Designing a nanobody against a Nocardia DUF3263 protein

How can a binder cover exposed aromatic rings while also satisfying the acidic groups beside them? That is the problem at this largely helical site on a DUF3263 domain-containing protein from Nocardia. Every structure and outcome here is predicted by a model, not measured in an experiment.

Target sequence: MNQMETELLEFAVAWAPYGGNDDEAFVRFGLSSVQFHARLLRLLHGPAAHVLTHATRAALHRQCSDRLRHVRYENDRPA

Starting nanobody: QVQLQESGGGLVQPGGSLRLSCAASGRTDNIYLSSWFRQAPGKEREFVAVADWSSGRNFYADSVQGRFTVSRDDAKNTVYLQMNSLKPEDTAVYYCAIAKKLGPLAFEYYWGQGTQVTVSS

Computed backbone of the complex, before any changes:
């Protein structure tokens, strides 16, 4: 993982018991909720996630599913 | 190992105020987040407030924004939740929690036992 991916995953892990923090993710990474969670989901499917507990991985998957599903209903616009 | 003890709960009338305390003891170095959660009877535990010590910023649930304030006394290893303009829907057991950073991608989470807050006439 590069440095930015490590920081993003570390942030997500720290905030997982709180359900994440989209406002702080924007401040720290410049990413919208959709952008952040799309990247987080990719990291969860990669090898870096193997160091995480099952509970943390499950919480982060649920967080990603919730954020990415709801955005489709609110901001569904083709590129 | 960290132990958390909440105090300051009680019975208060609507519109009143309470200040909760969360005293941390044991190995209290490298605390990354300090937070408050609450659980009302028959409901899931919900986020209330968090202090992010890495950024110095505080965050609040929409339902308490502008009424509750989190703060800390570093000398006492104590985090506070000032609750103003209390409403009956704020009735719950309030829990203190911390995320302690052990290393890269490694956090350990500790929870207190809870303190009851009741807002009722």
């Amino acid at each position: 993982m590069n440095q930015m991916e490590t920081e993003l995953l570390e942030f997500a892990v720290a905030w997982a018991p709180y359900g994440g923090n989209d406002d702080e993710a924007f401040v720290r990474f410049g990413l919208s909720s959709v952008q952040f969670h799309a990247r987080l989901l990719r990291l969860l499917h990669g090898p870096a996630a193997h160091v995480l507990t099952h509970a943390t991985r499950a919480a982060l998957h649920r967080q990603c599913s919730d954020r990415l599903r709801h955005v489709r209903y609110e901001n569904d616009r083709p590129a | 190992q960290v132990q958390l003890q909440e105090s300051g709960g009680g019975l208060v009338q609507p519109g009143g105020s309470l200040r909760l305390s969360c005293a941390a003891s044991g190995r209290t170095d490298n605390i990354y987040l300090s937070s408050w959660f609450r659980q009302a009877p028959g409901k899931e535990r919900e986020f209330v407030a968090v202090a992010d010590w890495s950024s110095g910023r505080n965050f609040y649930a929409d339902s308490v924004q502008g009424r509750f304030t989190v703060s800390r006394d570093d000398a006492k290893n104590t985090v506070y939740l000032q609750m103003n303009s209390l409403k009956p829907e704020d009735t719950a057991v309030y829990y203190c929690a911390i995320a302690k950073k052990l290393g890269p991608l490694a956090f350990e989470y500790y929870w207190g036992q809870g303190t009851q807050v009741t807002v009722s006439s």

Numbering is sequential along each chain, without an antibody scheme. Substituted residues are always the binder's, and the partners they touch are the target's. Each variant is built on and compared with the template, the best design so far.

Val50Met changes a CDR2 residue resting against the target's Trp15. By the model, this variant is less likely to bind. It has no reliable pose, and the longer methionine may not fit beside the ring.

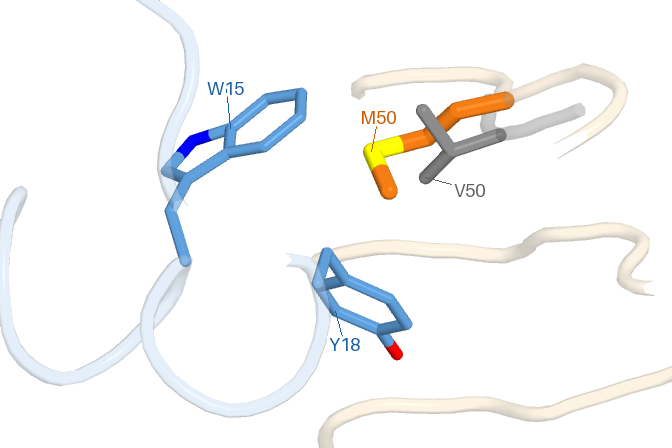
Val50Met near the target's Trp15 and Tyr18, with the old side chain gray, the new one orange and target residues blue. Only one of the repeated predictions is pictured each time, with dashes for its possible hydrogen bonds; the description keeps to bonds found in a majority of the models.

In Tyr32Lys/Asp52Tyr, the CDR1 tyrosine touches Ala14 and hydrogen-bonds to Arg28, while the CDR2 aspartate lies against Trp15, near Glu24, and forms a salt bridge with Arg28. Binding becomes less likely in the model, which cannot place the variant confidently. Losing two partners of Arg28 could be responsible, but the substitutions cannot be judged separately.

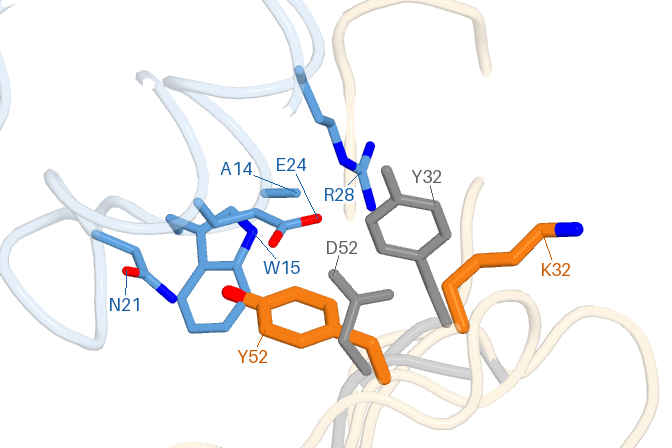
Tyr32Lys/Asp52Tyr laid onto the template's pose, with the target's Ala14, Trp15, Asn21, Glu24 and Arg28.

Leu33Val/Val50Phe alters both the CDR1 leucine covering Ala14, Trp15 and Tyr18 and the valine against Trp15. The pair is predicted to be less likely to bind. No dependable pose emerges; shrinking one side chain, enlarging the other, or both may spoil the fit.

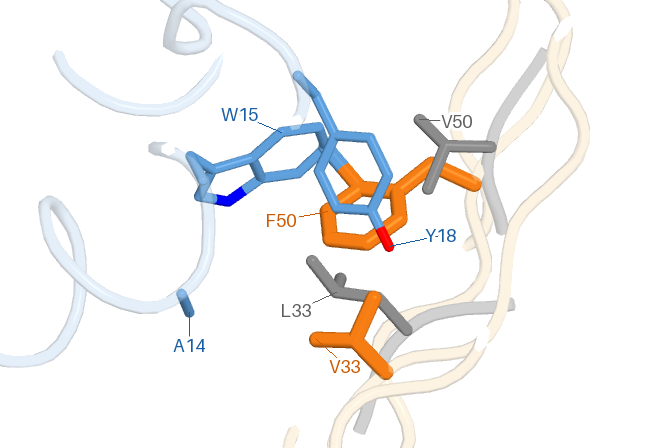
Leu33Val/Val50Phe beside the target's Ala14, Trp15 and Tyr18.

Leu33Tyr/Tyr109Leu replaces that same leucine and a CDR3 tyrosine that touches Pro17 and hydrogen-bonds to the Val13 backbone. The model finds it about as likely to bind as the template, which stays. Tyr33 keeps the leucine's contacts and adds a hydrogen bond to Trp15, Leu109 grazes Pro17 and Tyr18, and the binder's Phe47 and Val50 reach Tyr18. However, its Tyr32 and Ser54 lose hydrogen bonds to Arg28, and its Leu105 loses one to Glu10. Gains and losses may cancel.

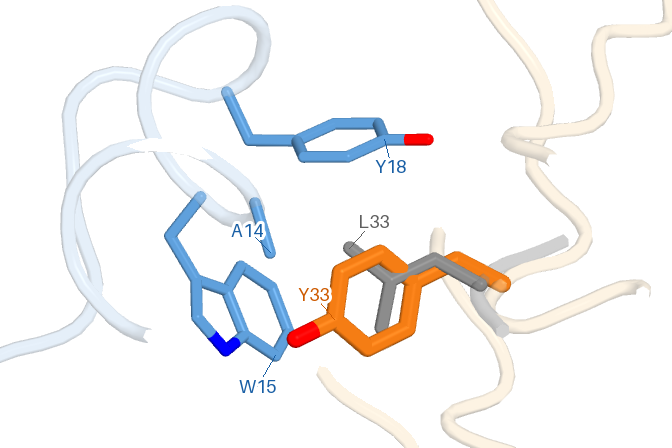
Leu33Tyr with the target's Ala14, Trp15 and Tyr18.

Tyr109Leu alone removes the tyrosine that meets Val13 and Pro17. This variant is more likely to bind, by the model, and becomes the template. Leu109 only brushes Pro17 and Tyr18, but the binder's Phe47 and Val50 again close onto Tyr18, so the smaller residue may let the framework and CDR2 settle better. Leu33Tyr apparently offsets this benefit in the previous variant.

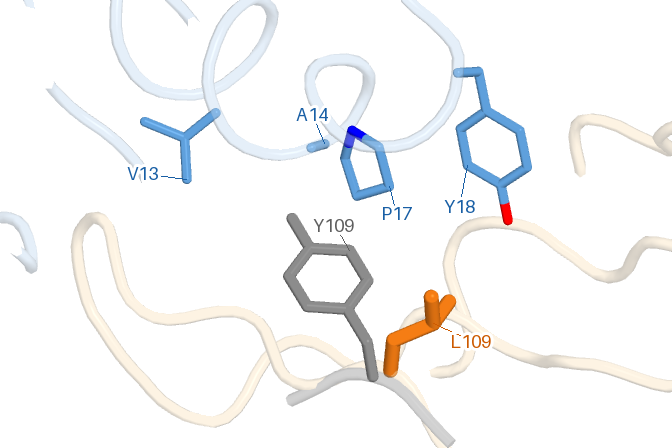
Tyr109Leu with the target's Val13, Ala14, Pro17 and Tyr18.

Leu33Ile reshapes a side chain that now contacts Trp15 and Tyr18. The model rates it less likely to bind and finds no convincing pose. Since the two residues are isomers, shape is the probable cause: isoleucine branches right next to the backbone.

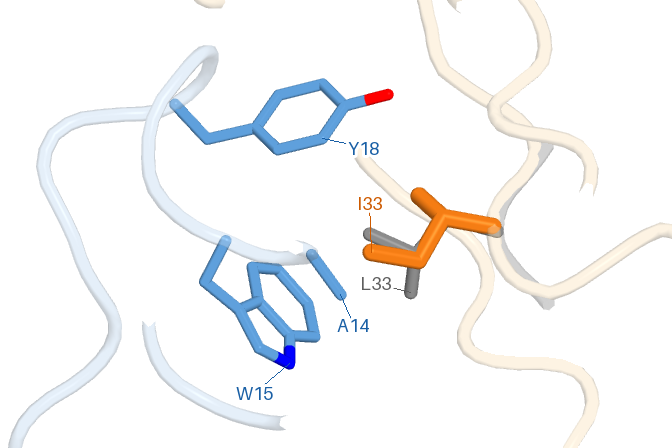
Leu33Ile near the target's Ala14, Trp15 and Tyr18.

Arg57Leu exchanges the CDR2 arginine that forms a salt bridge with Glu24. Predicted binding is far less likely, with no trustworthy pose. Leucine cannot pair with the carboxylate and may also hinder its access to water.

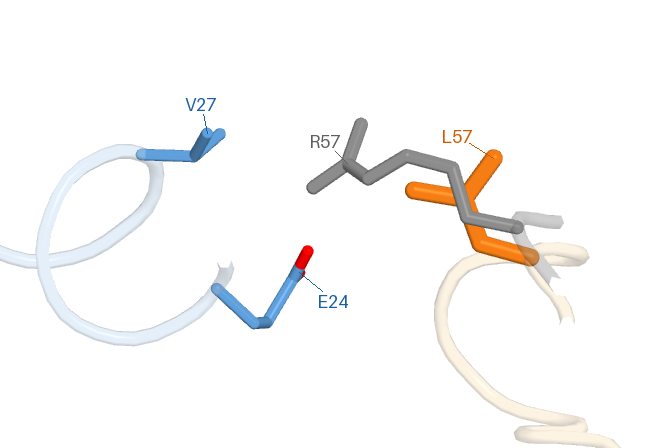
Arg57Leu with the target's Glu24 and Val27.

Ser35Asn changes a CDR1 serine that both touches and hydrogen-bonds to Tyr18. This makes the nanobody far less likely to bind in the model, and its placement is uncertain. Asparagine can also form hydrogen bonds, so its greater size or different geometry is the likely obstacle.

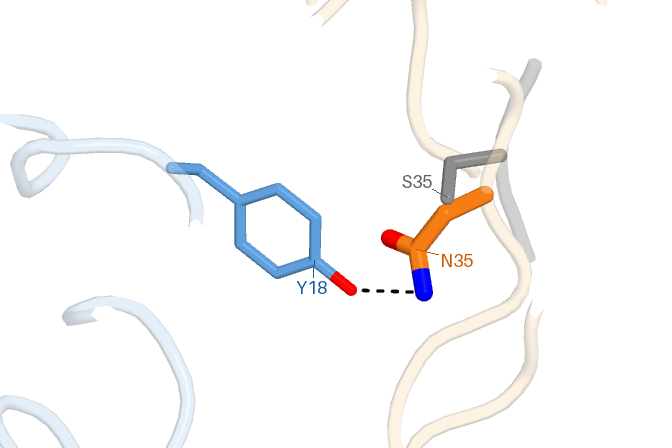
Ser35Asn beside the target's Tyr18.

Ala99Lys replaces a CDR3 alanine that only just reaches Tyr18. By the model, the variant is far less likely to bind. It lacks a reliable pose, perhaps because a charge is forced into a mostly nonpolar space.

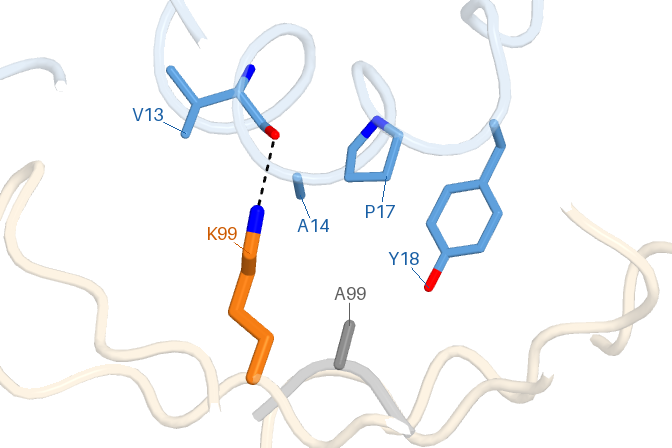
Ala99Lys with the target's Val13, Ala14, Pro17 and Tyr18.

Asp52His/Ser55Lys changes two CDR2 residues: the aspartate against Trp15 and close to the like-charged Glu24, and a serine that skims Glu24. The model considers binding far less likely and settles on no pose. Charge near Glu24 alone would suggest the opposite, so the contacts do not explain this result, and neither substitution can be singled out.

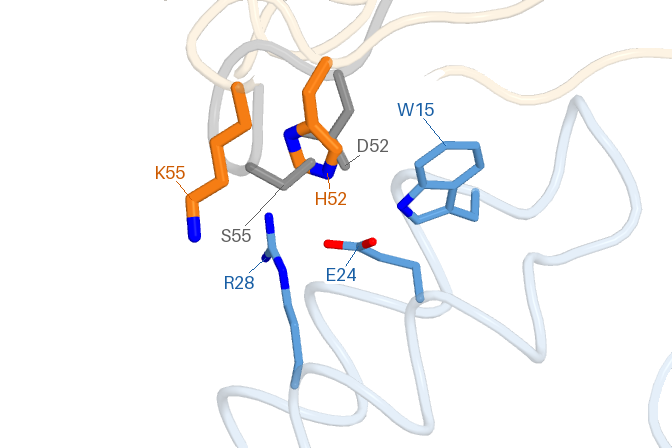
Asp52His/Ser55Lys near the target's Trp15, Glu24 and Arg28.

Ala99Leu returns to the alanine at the edge of Tyr18. Modelled binding becomes more likely, and this variant is the new template. Leu99 lies against Ala14, presumably filling spare room with nonpolar surface. That suggests lysine's difficulty here is charge or length rather than bulk as such.

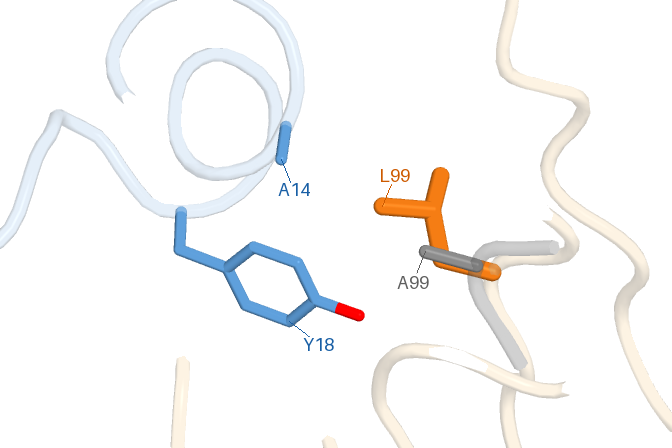
Ala99Leu with the target's Ala14 and Tyr18.

Arg57Gly removes the side chain paired with Glu24. The resulting nanobody is less likely to bind, by the model. Gly57 makes no lasting contact, and the binder's Leu105 slips off Val51. As with leucine at this position, the missing salt bridge is the simplest explanation.

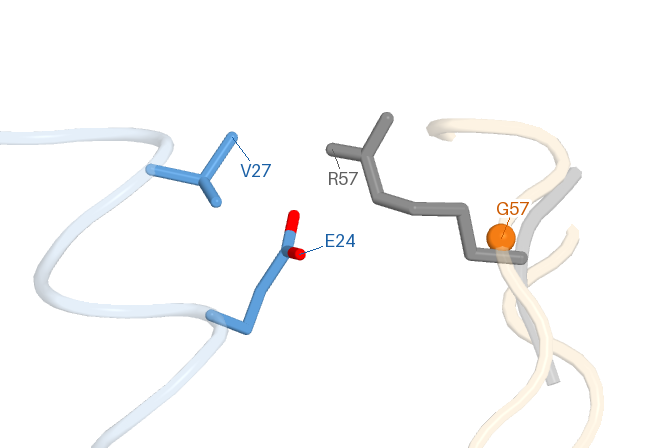
Arg57Gly with the target's Glu24 and Val27.

Leu33Phe swaps the leucine on Trp15 and Tyr18 for an aromatic residue. The model makes this variant far more likely to bind, and it takes over as the template. Phe33 spans Ala14, Trp15 and Tyr18, although the binder's Asp52 leaves Trp15. A flat ring probably covers this patch better. Tyrosine's poorer showing may reflect its hydroxyl, though it is tested in a different background.

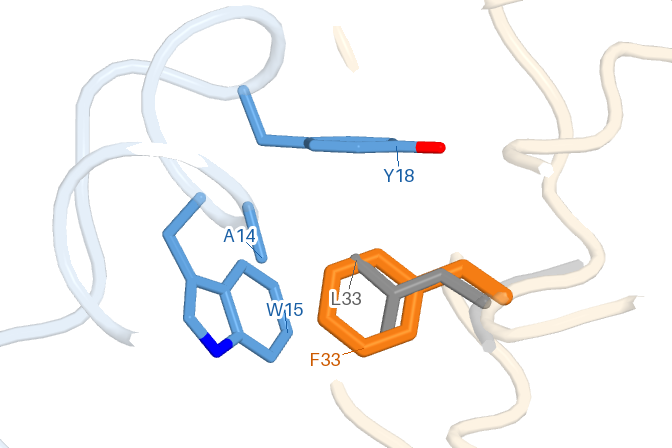
Leu33Phe with the target's Ala14, Trp15 and Tyr18.

Val50His changes the valine now touching both Trp15 and Tyr18. Binding is far less likely, according to the model. His50 still reaches both rings, but the binder's Ser35 and Phe47 no longer pack against Tyr18, and its Phe59 loses Asn21. A larger residue seems to wedge the surfaces apart, consistent with the methionine and phenylalanine variants.

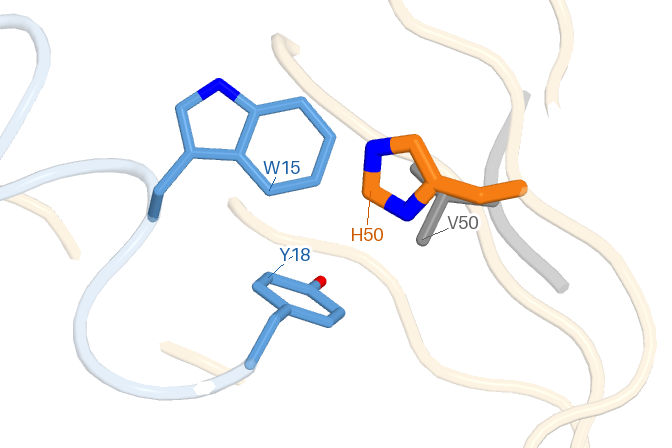
Val50His beside the target's Trp15 and Tyr18.

Asn30Gly/Trp53Arg replaces a CDR1 and a CDR2 residue, neither in steady contact with the target. The pair is more likely to bind, by the model, and is carried forward in the template. Neither new residue makes a steady contact either, so the interface offers no explanation. Loop shape or overall charge may matter, but neither substitution is tested alone.

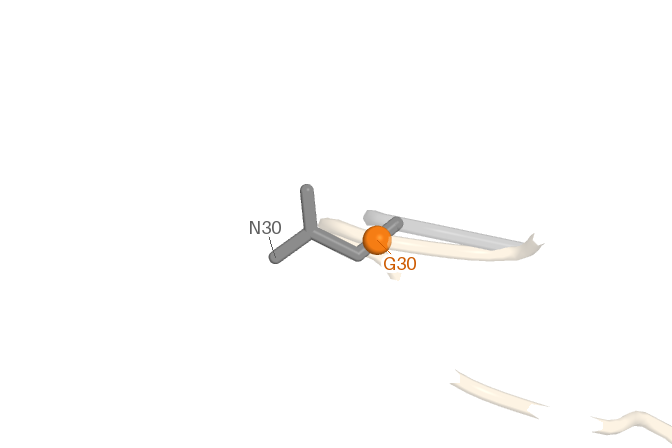
Asn30Gly, with no target residue close enough to be drawn.

Arg57Lys puts a different cation in place of the arginine bridging to Glu24. The predicted likelihood of binding is essentially unchanged, so the template keeps arginine. Lys57 preserves the salt bridge, and the binder's Asp52 is no longer close to Glu24. Positive charge appears to matter more than which residue supplies it.

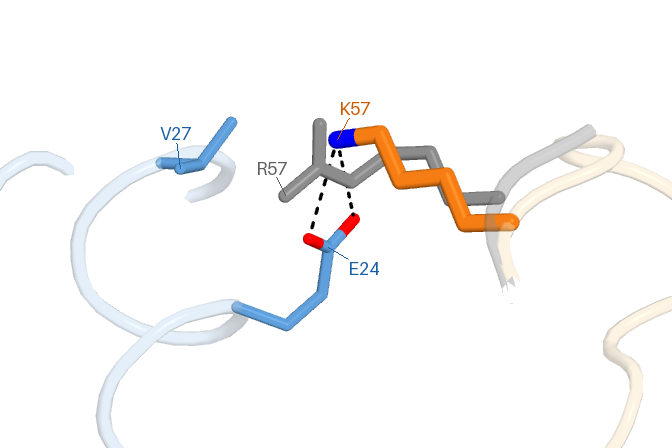
Arg57Lys with the target's Glu24 and Val27.

The best design overall carries Asn30Gly/Leu33Phe/Trp53Arg/Ala99Leu/Tyr109Leu. By the model, it is far more likely to bind than the starting nanobody, and its interface is confidently predicted.

Final nanobody: QVQLQESGGGLVQPGGSLRLSCAASGRTDGIYFSSWFRQAPGKEREFVAVADRSSGRNFYADSVQGRFTVSRDDAKNTVYLQMNSLKPEDTAVYYCAILKKLGPLAFELYWGQGTQVTVSS

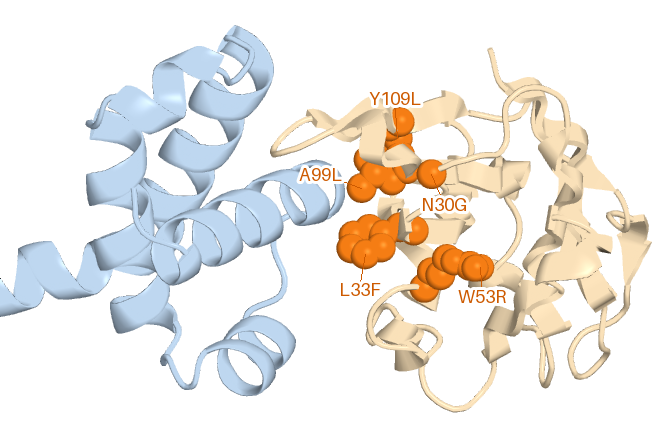
The final complex, with the target pale blue, the binder pale orange and side chains that differ from the start as orange spheres.

The predictions favor close, mostly nonpolar cover over the target's Ala14, Trp15 and Tyr18. On the binder, that means phenylalanine at 33, leucine at 99, a compact valine at 50 and a small hydrogen-bonding serine at 35. Leucine is preferred to tyrosine at 109, apparently helping Phe47 and Val50 join Phe37 around the target's Tyr18.

At the edge, the target's Glu24 calls for arginine or lysine at binder position 57. The binder's Lys101 pairs with Glu10, and its Phe59, Leu105 and Phe107 add packing, though none of these four is varied. The predictions disfavor branching next to the backbone at 33, larger residues at 35 or 50, lysine at 99 and a neutral residue at 57. Both variants that replace Asp52 also fare worse, though each carries another substitution.